Side-chain preferences of a minibinder against a DUF493 domain

The surface covered by the binder consisted of β-strands and adjoining loops on a DUF493 domain-containing protein from Cyclobacteriaceae. It presented aliphatic side chains and a tyrosine, interspersed with serines and lysines.

Target sequence: MMKKEFNKAAFKEKLDEQTSFPALYMFKFIVPSGKEDEVRGLLPKHEVVFKESAKGTYVSATIKAMMRDSQSIIEVYERASKIEGIISL

Starting minibinder, 91 residues: SKKAAQHFRNFLLRLAEVFQKMISPAADLDMDKSFRKLTKKVESGEYTPREGHKQVHKILARLHKKYGIKYYDRMKQIIDIIFDQLVLNQQ

At the start, binder helix 4 lay across target Ile30, Tyr58 and Leu89, while helix 1 met the target's C-terminal residues. All structures and binding effects were computed, and none was tested experimentally. Each step mutated the incumbent, the best design up to that point, and was compared with it.

Step 1 introduced I81S in helix 4, a mutation predicted to reduce affinity. Binder Ile81 had rested against target Ile30, Ser53 and Tyr58, whereas the serine variant could not be placed reliably. A small hydroxyl side chain probably left this partly hydrophobic patch unfilled.

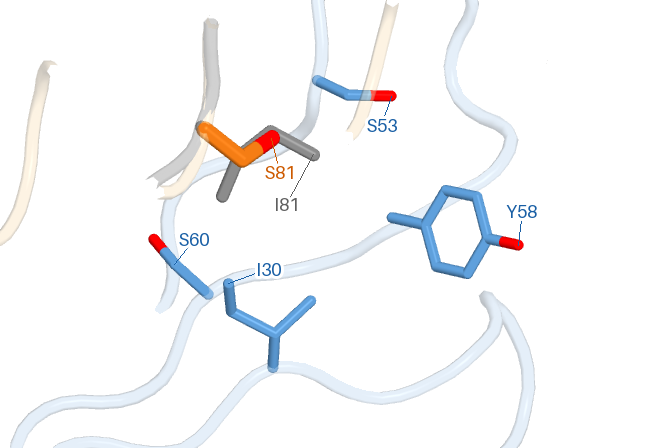
I81S, laid onto the earlier design's pose, with the old side chain in gray, the new one in orange and target Ile30, Ser53, Tyr58 and Ser60 in blue. The close-ups each come from a single predicted structure, whose polar contacts are dashed; some don't hold up in repeat predictions, and the text doesn't count them.

In step 2, the helix 1 variant E17H was expected to bind about as well as the incumbent. Binder Glu17 had only grazed target Met1, Met2 and Lys3, and histidine only grazed Lys4, suggesting that neither contributed much. Glutamate was retained.

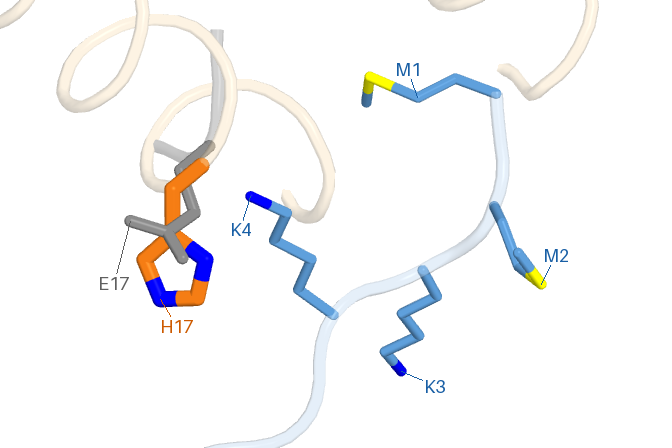
E17H beside target Met1, Met2, Lys3 and Lys4.

In step 3, I81T produced looser predicted binding than the incumbent. No dependable model of the complex emerged. Threonine shares isoleucine's β-branch but is smaller and polar, so branching alone seemed insufficient against target Ile30 and Tyr58.

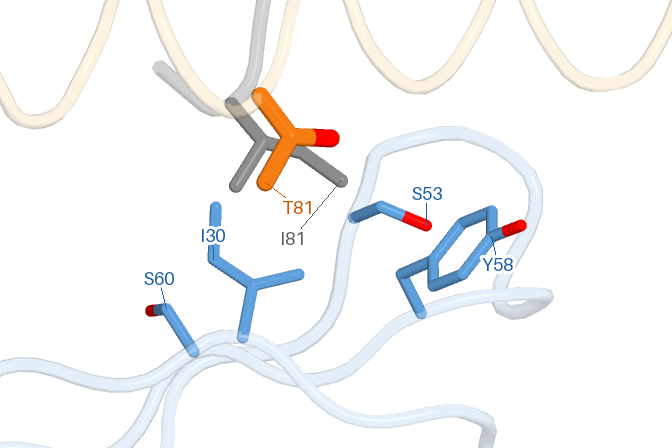
I81T with target Ile30, Ser53, Tyr58 and Ser60.

At step 4, Q77V in helix 4 lowered predicted binding. Binder Gln77 had lain against target Lys55 and Tyr58 and hydrogen-bonded to Thr57. The variant's placement was uncertain, plausibly because valine lacks both the reach and the amide needed for this polar loop.

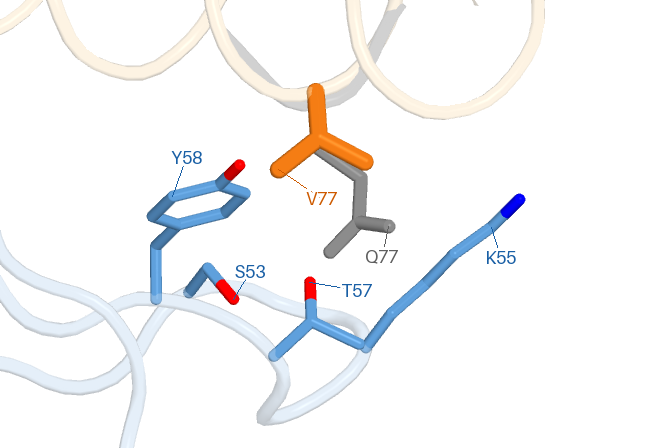
Q77V with target Ser53, Lys55, Thr57 and Tyr58.

Step 5, I82V in helix 4, was computed to be affinity-neutral and was not kept. The shorter side chain still met target Leu89 but no longer reached Ile30, a contact that appeared dispensable at this position.

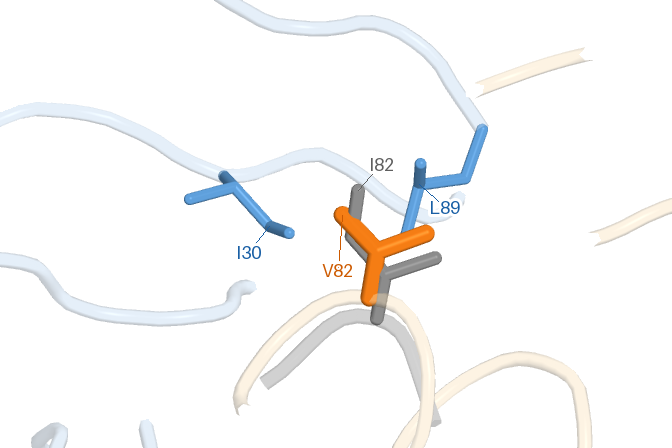
I82V near target Ile30 and Leu89.

In step 6, the variant combining R14V in helix 1 with I78T in helix 4 was predicted to bind more weakly. Binder Arg14 had hydrogen-bonded to the backbone of target Ser88 and leaned on Leu89, while binder Ile78 had contacted target Tyr58. The variant had no reliable bound arrangement, and the two mutations' effects could not be separated.

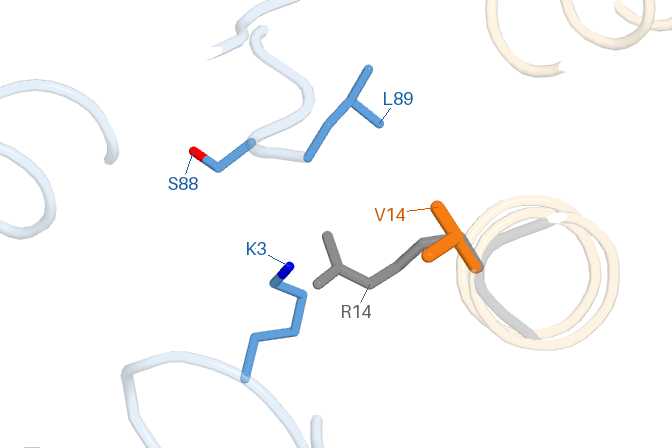
R14V, superimposed on the earlier design's pose, with target Lys3, Ser88 and Leu89.

In step 7, N89Q in the binder's C-terminal loop gave roughly equivalent modelled binding. Asparagine's backbone hydrogen bond with target Lys28 gave way to glancing contacts with Lys28 and Lys51, at little apparent cost. The starting design remained the incumbent.

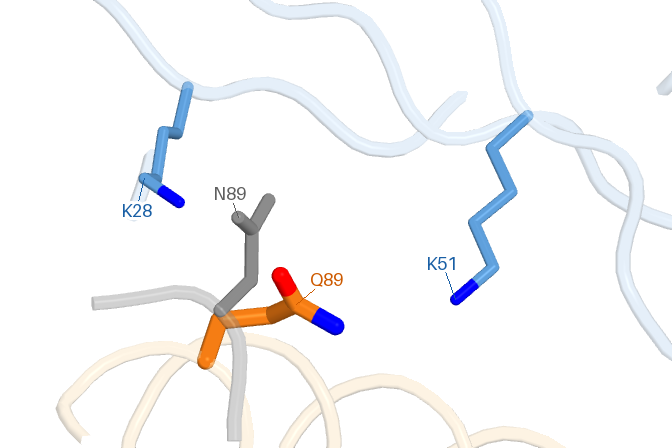
N89Q near target Lys28 and Lys51.

At step 8, R14F lowered predicted binding. The variant could not be confidently positioned on the target. A rigid, nonpolar ring probably suited the exposed backbone around target Ser88 and Leu89 less well than a flexible, polar side chain did.

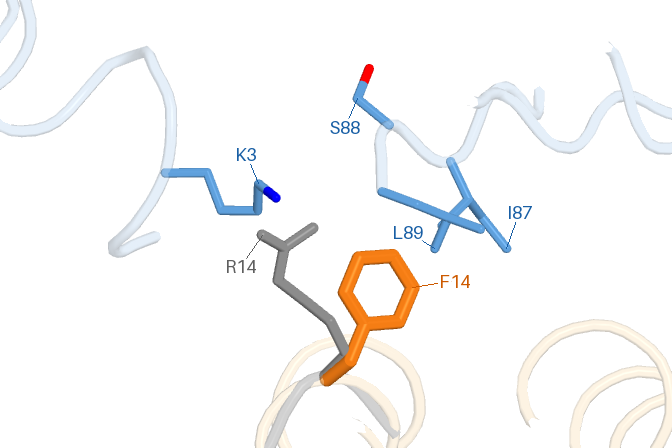
R14F, laid onto the earlier design's pose, with target Lys3, Ile87, Ser88 and Leu89.

Step 9, R14K, was computed to be affinity-enhancing, and the variant became the incumbent. Lysine preserved arginine's hydrogen bond to the target Ser88 backbone and its contact with Leu89. Elsewhere, binder Leu13 and Ala16 gained contacts with target Met2, and binder Gln20 with target Lys4. The slimmer side chain may have let helix 1 settle against the target's N-terminus.

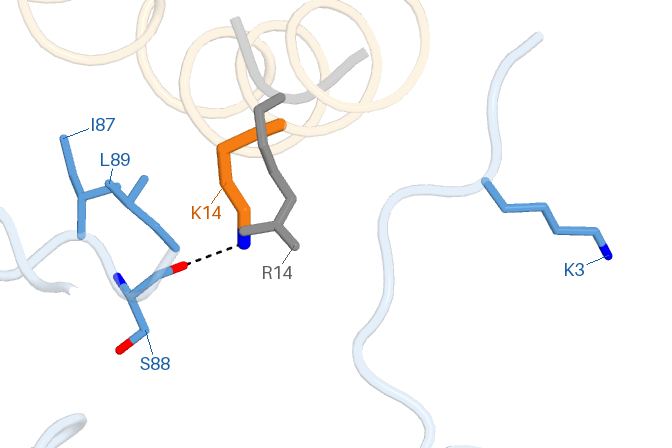
R14K with target Lys3, Ile87, Ser88 and Leu89.

In step 10, the helix 4 variant Q85I was expected to bind much like the incumbent and was set aside. Binder Gln85 had made a backbone hydrogen bond with target Lys28 and a hydrogen bond to Ser60. Isoleucine lost both, kept contact with Leu89 and added Ile30, while binder Asn89 lost its bond to target Lys28. Hydrophobic contact may have offset the polar losses.

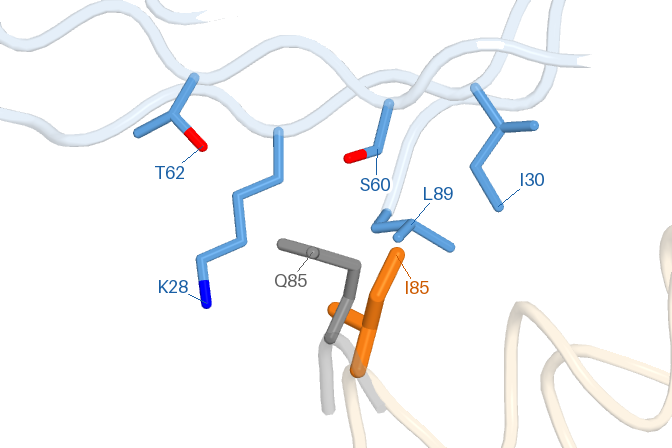
Q85I with target Lys28, Ile30, Ser60, Thr62 and Leu89.

In step 11, E17M produced looser predicted binding than the incumbent. Methionine lay against target Lys4, which glutamate had only brushed, but binder Ala16 lost target Met2 and binder Asn89 lost its bond to target Lys28. The local gain seemed not to repay these losses.

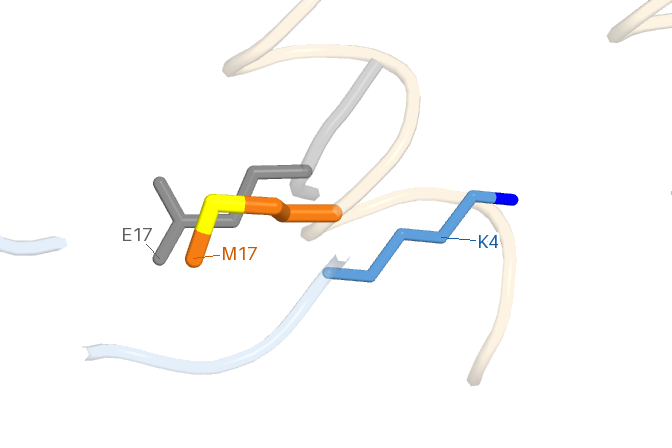
E17M beside target Lys4.

At step 12, R74D and I82A, both in helix 4, together raised predicted binding and were carried forward. Binder Arg74 had scarcely reached target Tyr58 in the incumbent, whereas aspartate lay against it and formed a hydrogen bond, presumably accepting the phenolic hydrogen. Binder Ala82 largely withdrew from target Leu89. Binder Gln77 switched its hydrogen bond from target Thr57 to Ser53, and binder Ile81 and Ala16 lost contact with target Tyr58 and Met2, respectively. Neither mutation was tested alone, so the gain belonged to the pair.

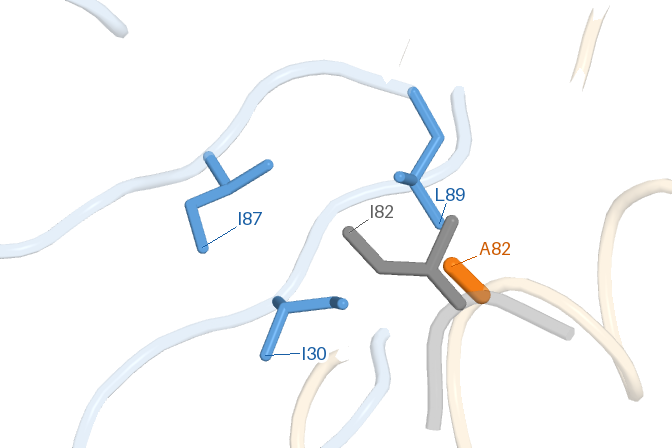
I82A with target Ile30, Ile87 and Leu89.

Step 13, I81L, was predicted to enhance affinity and was adopted. Isoleucine had touched target Ile30 and Ser53, and leucine extended this to Tyr58, Val59 and Ser60. Binder Gln77 also settled against target Ser53 and again hydrogen-bonded to Thr57, including its backbone. Taken with the serine and threonine variants, this suggested a site needing hydrophobic bulk, better filled when the branch lay farther from the helix.

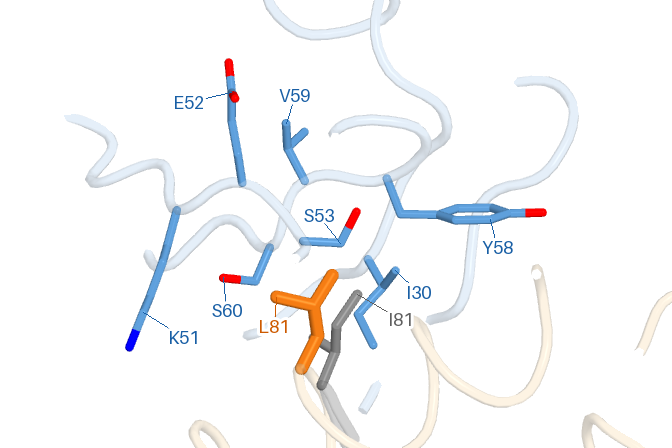
I81L with target Ile30, Ser53, Tyr58, Val59, Ser60 and neighbouring residues.

In step 14, the variant carrying R36E in helix 2 and Q90P in the C-terminal loop was expected to bind more strongly, and it became the incumbent. Binder Arg36 had rested on target Met1, which glutamate only skimmed, and binder position 90 stayed marginal to target Lys28. These local contacts did not explain the gain. Elsewhere, binder Ala16 engaged target Met1 and Lys3, and binder Asp28 formed a salt bridge with target Lys3. A more acidic helix 2 might suit the target's lysine-rich N-terminus, although neither mutation was isolated.

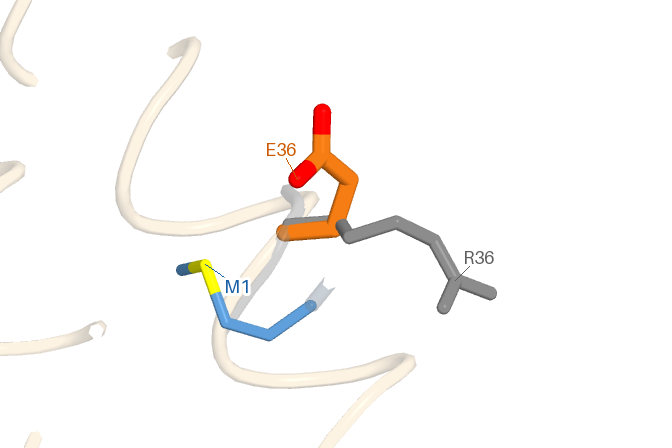
R36E near target Met1.

In step 15, K14Q with A16E, both in helix 1, gave about equivalent modelled binding, and neither was kept. Binder Gln14 still touched target Leu89 but lacked the bond to Ser88, and binder Glu16 made no persistent contact where alanine had met target Met1 and Lys3. Binder Leu12, Leu13 and Gln20 also lost their contacts with the target's N-terminus. The contacts did not explain why these losses cost so little.

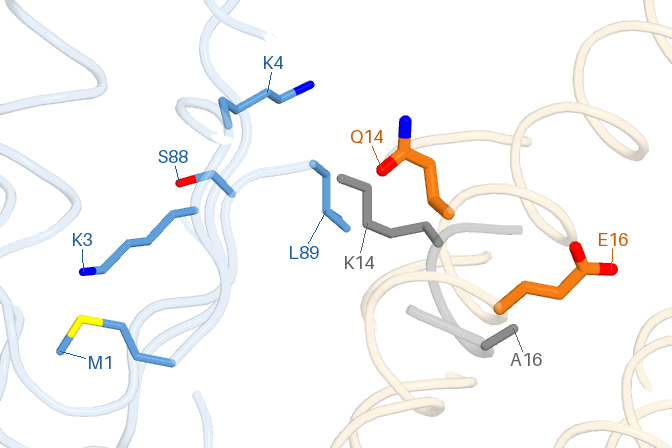
K14Q and A16E with target Met1, Lys3, Lys4, Ser88 and Leu89.

At step 16, L12V with A16F in helix 1 kept predicted binding roughly steady, leaving the incumbent unchanged. Binder Leu12 had touched target Met1, and Ala16 had touched Met1 and Lys3, but neither replacement held a stable contact. Binder Asp32 and Phe35 also disengaged from that segment, again suggesting that its precise arrangement mattered little.

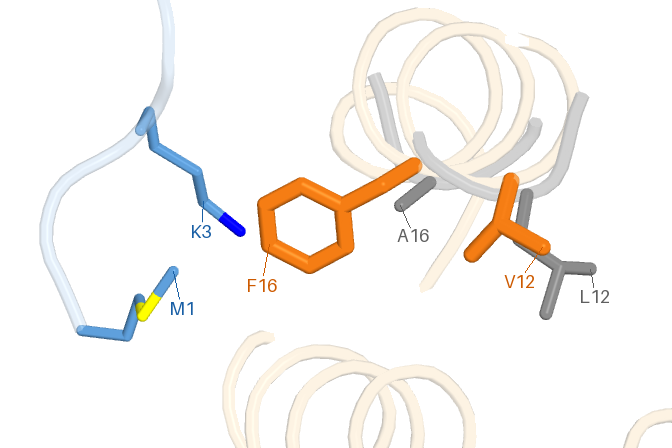
L12V and A16F with target Met1 and Lys3.

The best design overall came from step 14 and carried R14K, R36E, R74D, I81L, I82A and Q90P. It was predicted to bind far better than the starting design, and its interface was modelled with confidence.

Final sequence: SKKAAQHFRNFLLKLAEVFQKMISPAADLDMDKSFEKLTKKVESGEYTPREGHKQVHKILARLHKKYGIKYYDDMKQIIDLAFDQLVLNPQ

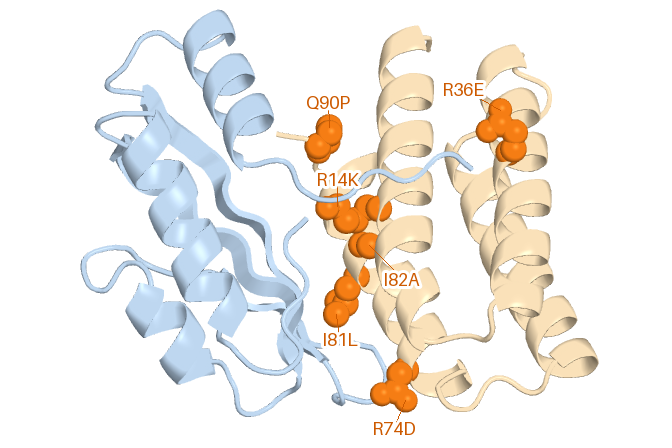
The final complex, with the target in pale blue, the binder in pale orange and side chains that differ from the start as orange spheres.

Overall, the predictions favored an interface carried by binder helix 4. They preferred leucine at position 81, over target Ile30 and Tyr58, and a long, hydrogen-bonding glutamine at 77, facing target Ser53 and Thr57. Aspartate at 74, next to target Tyr58, was favored jointly with alanine at 82, as was Glu36 jointly with Pro90. In helix 1, position 14 suited a flexible, polar side chain against the target's C-terminus, with lysine preferred to arginine. Binder Ile78 against target Tyr58 and Ile87, and the salt bridge from binder Asp84 to target Lys51, also featured in the final model but were not tested individually.

Binder positions 82, 85 and 89 tolerated the single substitutions tried, and several contacts with the target's N-terminus appeared expendable. The predictions argued against small polar residues at binder position 81, valine at 77, phenylalanine at 14, methionine at 17, and the pairing of Val14 with Thr78.